Substitutions in a minibinder against an alveolate phosphatase domain

The surface this binder covers is made largely of loops, with a helix alongside, and mixes charged side chains with nonpolar ones. It belongs to a tyrosine specific protein phosphatases domain-containing protein from Alveolata. The binder has 70 residues and two main helices. All structures and outcomes here are computed, so experiments might tell a different story.

Target: MATLLPCRTSAALAHSPISQPQPPPLKIFSIRLPDSSAAIGISECPGKRDRDLTADLDAIAASGASLVLTLIEKSEMERLGVAGIGEAVFERGMRWRHLPIRDFNAPGSLFETAWVNGGGHEARAVLRKGGRVHVHCRGGIGRAGTISARLLVELGIFTPEDAIDMVRSARPGAIETLDQERHVRQCRAVVDERHHDRGAMRERDN

Starting binder: MRYIRVYEAMTPEEKKQYEEAREYVPKLRKKNRENDDDDADDRLDDEQYRFLSRLEKRVRRRMRRLRRRR

Each candidate is built on the incumbent, the best design so far, and compared with it. Residues are the binder's unless marked as the target's.

1. What does Y49D, in the second helix, do to the starting design?

Prediction: A large loss, so Y49 stays. The tyrosine rests against target F29 and P172. Aspartate trades these contacts for a salt bridge to target R171, while R33 loses touch with target F104. An exposed ion pair seems a poor replacement for a ring covering nonpolar surface.

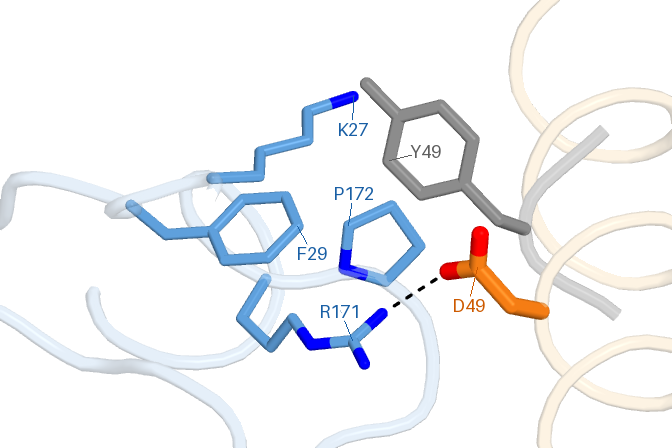
Y49D with target K27, F29, R171 and P172, showing the old side chain in gray, the new in orange and target residues in blue. In every panel, a dashed line is a polar contact in that particular model; a bond that most other predictions lack is treated as absent in the text.

2. How does R5I/Q48L fare?

Prediction: It scores far below the incumbent and is dropped. R5 forms a salt bridge with target D162 and lies against target D165, while Q48 grazes target I141 and G173. The candidate cannot be placed reliably, so its contacts are unknown. Removing the charge pair may contribute, but neither substitution is tested alone.

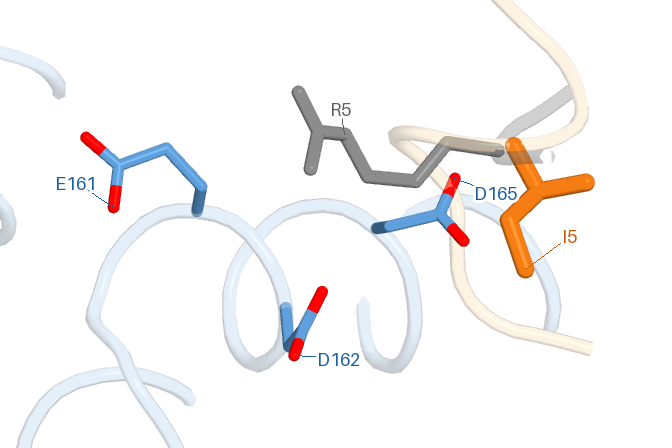
R5I, overlaid on the earlier pose, with target E161, D162 and D165.

3. What follows from K30R in the first helix?

Prediction: Essentially no change, and K30 remains. Either side chain leans on target F104, suggesting that both long, basic residues serve equally. An added contact between R5 and target E161 brings no evident benefit.

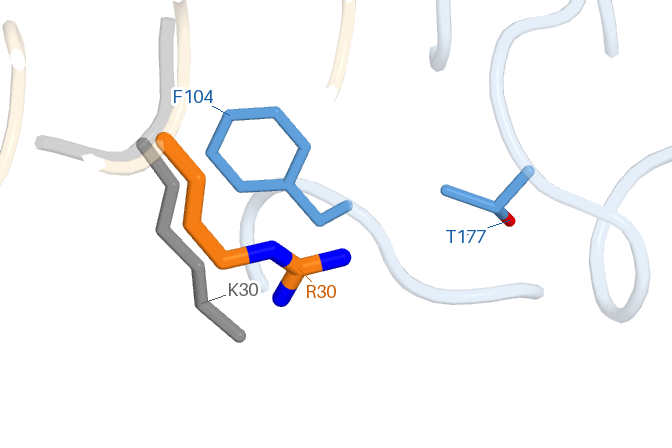
K30R beside target F104 and T177.

4. How does L52F, in the second helix, compare?

Prediction: The modelled interface improves, making this the incumbent. Leucine touches target P172, and phenylalanine extends the contact to target G173. Glycine leaves its backbone accessible, and a broad ring probably covers that spot more fully.

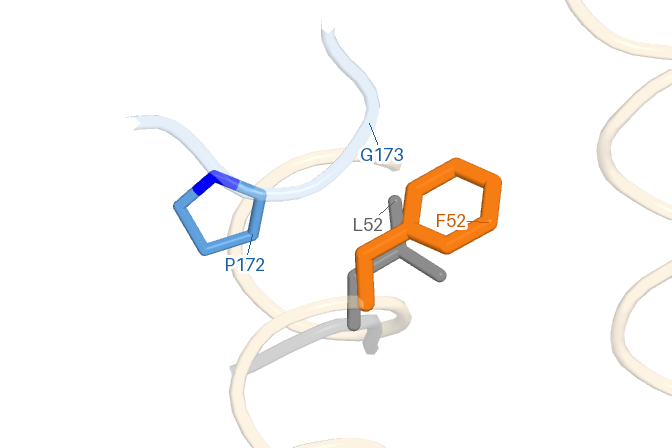
L52F with target P172 and G173.

5. What happens with R22Y/Y49I/F52L?

Prediction: This is expected to be a much weaker binder and is set aside. In the incumbent, R22 of the first helix pairs with target E181, while Y49 and F52 cover the patch around target P172. The candidate docks differently, with Y22 against target P23, P24 and R49, and both I49 and L52 against target P21. Losing both rings may remove an anchor, though the effect of R22Y cannot be separated.

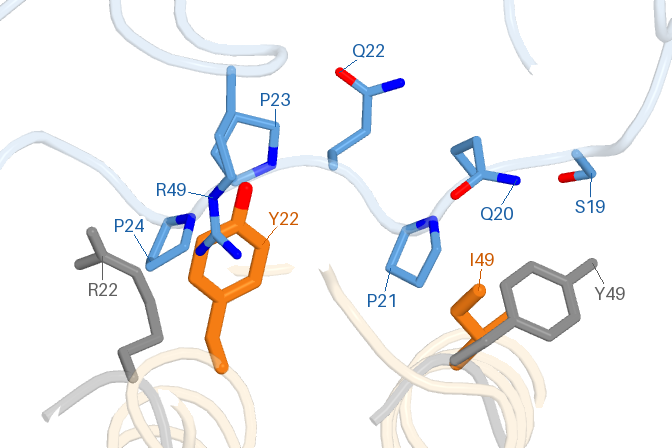
R22Y and Y49I, with the old binder overlaid on the new pose, near target S19 through P24 and R49.

6. Where does R5W/D42L/F52Q stand?

Prediction: Far below the incumbent, which is retained. The substitutions remove the charges that pair R5 with target D162 and D42 with target R49, along with the ring over target P172 and G173. No dependable binding arrangement emerges, and any of these changes could be responsible.

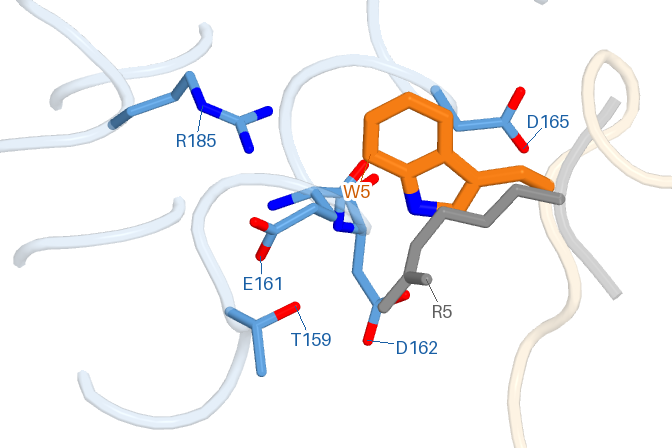
R5W with target T159, E161, D162, D165 and R185.

7. What is the effect of Y18V/R29Q/Q48Y?

Prediction: The modelled interface deteriorates sharply, and nothing is kept. In the first helix, V18 loses the tyrosine's hydrogen bond to target R168, and Q29 still meets target F104 but lacks the salt bridge to target E176. Y48 settles against target I141 and E176, where glutamine made only light contacts. The binder shifts, separating R5 from target D162 and D165. The lost polar interactions plausibly outweigh the added packing.

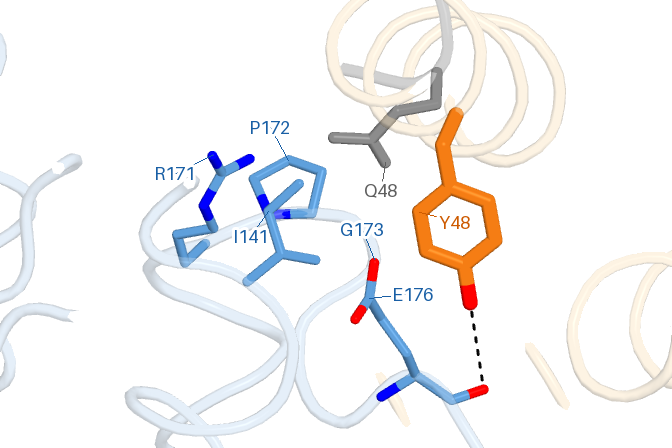
Q48Y among target I141, R171, P172, G173 and E176.

8. What does P26L/E56Y do, with one substitution in each helix?

Prediction: The pair is expected to stabilize the complex, and both are carried forward. The old residues only skim the surface. L26 now sits against target F104 and T177, and Y56 against target R168 and S169. Larger side chains probably fill gaps, and replacing proline may steady the helix, but their separate contributions are unknown.

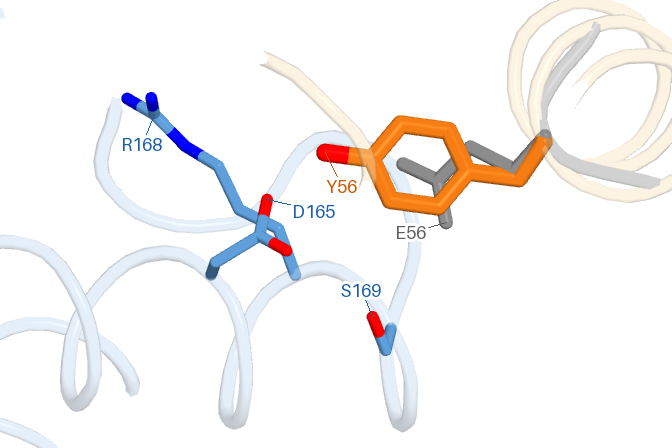
E56Y, with the old binder overlaid on the new pose, beside target D165, R168 and S169.

9. Does R60Q, further along the second helix, alter the result?

Prediction: It scores level with the incumbent, so R60 stays. Arginine donates a hydrogen bond to the backbone of target S169, whereas glutamine only brushes that residue. The bond appears dispensable, or small rearrangements at R29 and R33 compensate.

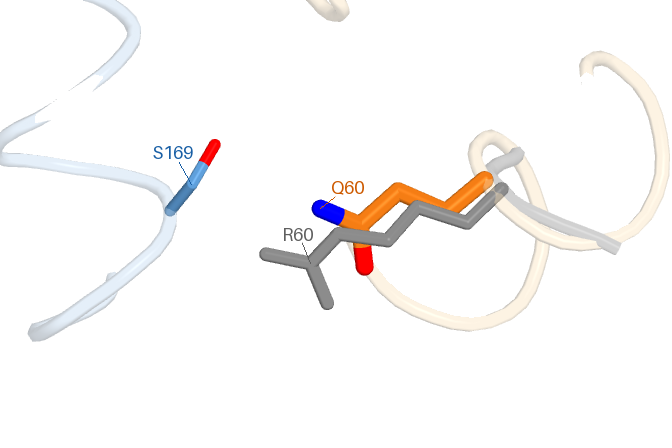
R60Q next to target S169.

10. How does D45I, in the second helix, perform?

Prediction: A loss, and the incumbent stands. Aspartate lightly touches target G139 and I141, but isoleucine finds no lasting partner. The binder shifts, losing the hydrogen bond from Y18 to target R168 and the contact of R33 with target R138. The cost may come from this repositioning.

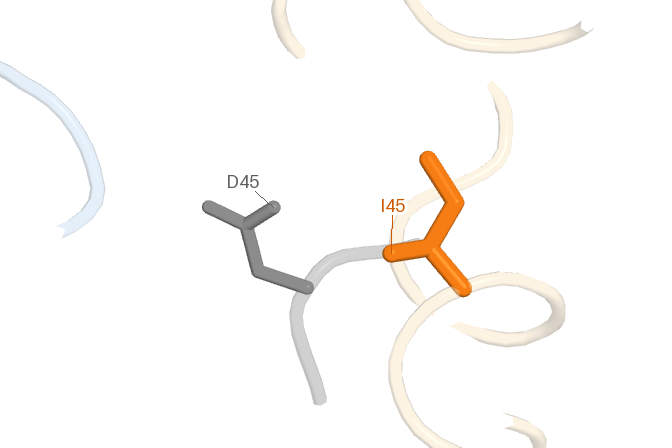
D45I, with the old binder overlaid on the new pose and no target residue near enough to draw.

11. What about Y18H/R22M/D45I?

Prediction: It scores above the incumbent and replaces it. H18 gives up the hydrogen bond to target R168. M22 lies on target G173, shedding arginine's salt bridge to target E181 and hydrogen bonds to the target backbone, but also its like-charge approach to target R168. I45 now meets target I141, and Q48 gains a hydrogen bond to target R171. Since D45I alone is unfavorable, the first-helix substitutions may let isoleucine reach its nonpolar partner. A substitution's value can depend on its company.

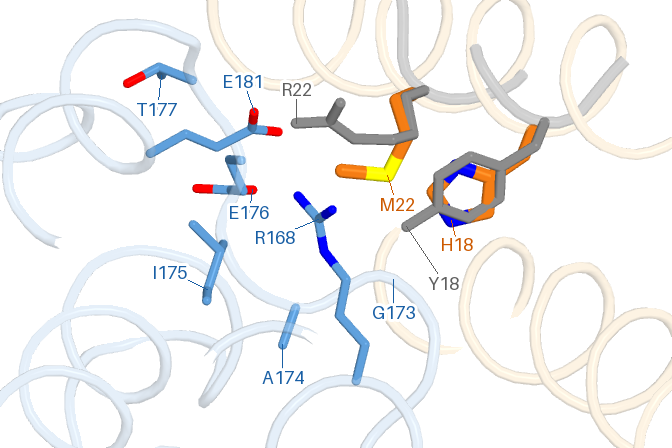
R22M and Y18H with target R168, G173 through T177, and E181.

12. What comes of S53A/R67A in the second helix?

Prediction: No appreciable difference, and neither is adopted. Serine and alanine at 53 both scarcely reach target P172, and position 67 has no persistent contact either way. D38 loses a salt bridge to target R79 without apparent cost.

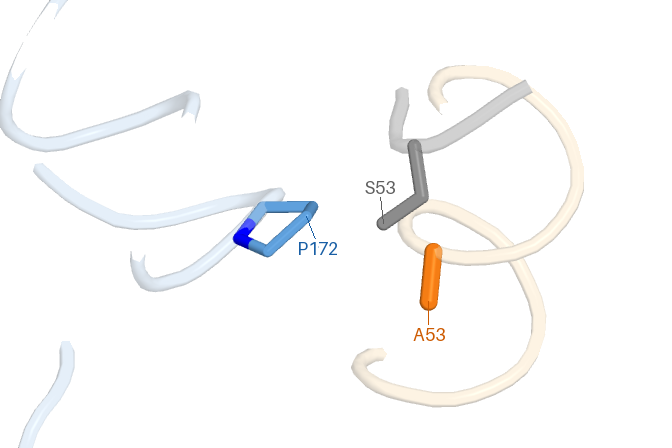
S53A near target P172.

13. How does the complex respond to V6A/Y56K?

Prediction: The pair is expected to destabilize it greatly and is discarded. V6, in the N-terminal loop, makes a backbone hydrogen bond to target D165 that A6 lacks, and Y3 also loses its hold on target D162 and D165. K56 hydrogen bonds to the backbone of target S169 but gives up the ring's contacts with target R168 and P172. A loosened loop, reduced aromatic coverage or both could explain the result.

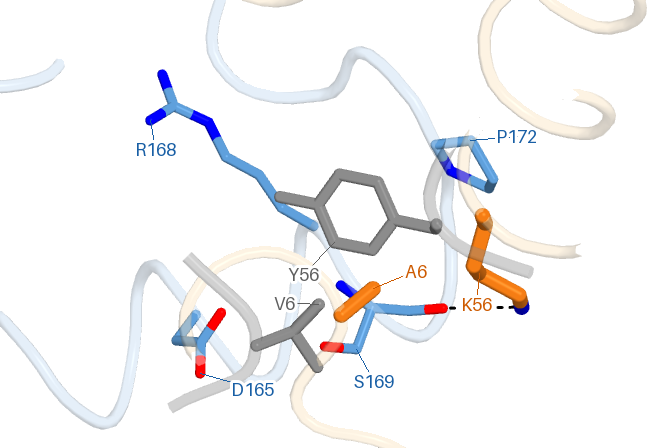
Y56K and V6A with target D165, R168, S169 and P172.

14. What does K30Q change?

Prediction: The modelled interface holds steady, and K30 is retained. Glutamine rests on target F104 as lysine and arginine do, so this contact apparently needs no positive charge.

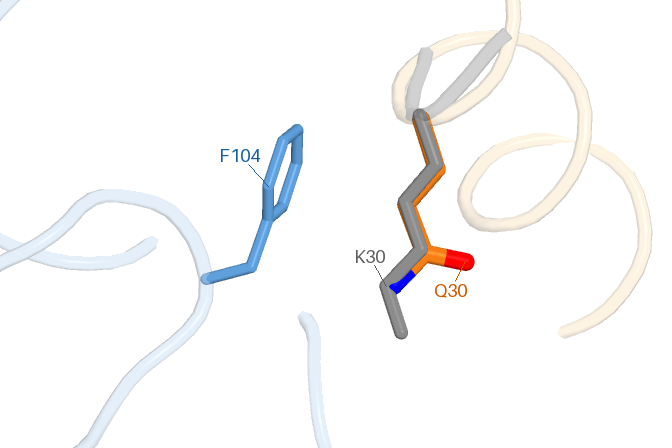
K30Q beside target F104.

15. How does D39E/R60Q measure up?

Prediction: About even, leaving the incumbent in place. E39 touches target R49 without aspartate's salt bridge, and Q60 again loses the hydrogen bond to target S169. New contacts from D41 to target R138 and from Q48 to target G173 may offset these changes.

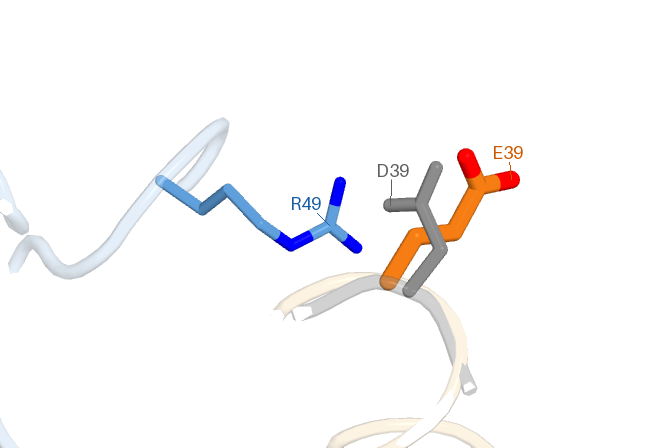
D39E with target R49.

16. What results from E19D/A21N in the first helix?

Prediction: Neither gain nor loss, and the incumbent continues. Neither position engages the target consistently before or after, which likely explains the indifference.

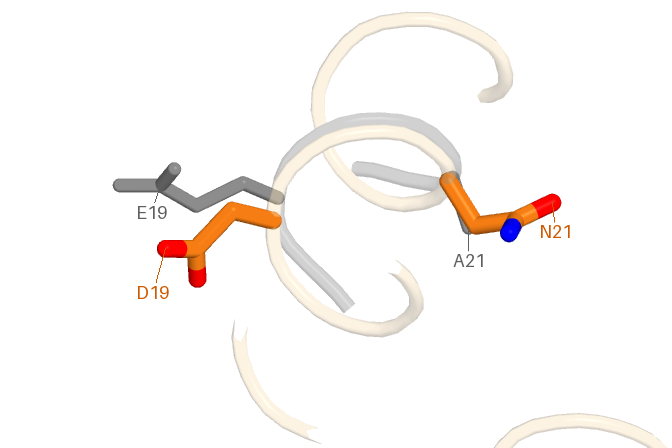
E19D and A21N, with no target residue close enough to show.

The best design is candidate 11, carrying Y18H/R22M/P26L/D45I/L52F/E56Y. It is expected to be a much stronger binder than the starting design, and its interface is modelled with confidence.

Final binder: MRYIRVYEAMTPEEKKQHEEAMEYVLKLRKKNRENDDDDADDRLIDEQYRFFSRLYKRVRRRMRRLRRRR

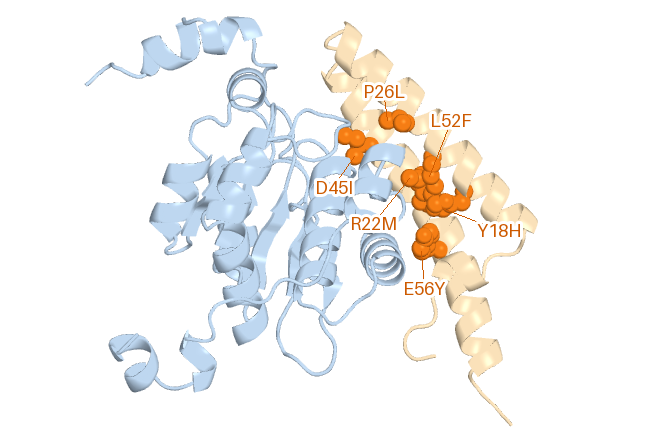
The final complex, with the target pale blue, the binder pale orange and side chains that differ from the start as orange spheres.

The predictions favor aromatic side chains at binder positions 49, 52 and 56, covering target P172 and its surroundings. They also favor nonpolar M22, L26 and I45 against target G173, F104 and I141 respectively, although each helps only as part of a tested combination, and I45 is unfavorable without H18/M22.

Around this center, the favored design matches charges. R5 pairs with target D162, R29 with target E176, and the aspartates from 36 to 42 with target K48, R49, R79 and R138, while the N-terminal loop hydrogen bonds to target D165. Positions 19, 21, 30, 39, 53, 60 and 67 tolerate the substitutions tried. The predictions argue against replacing the aromatic rings with charged or smaller side chains and, on evidence from combined substitutions only, against disturbing R5, V6, R29 or D42.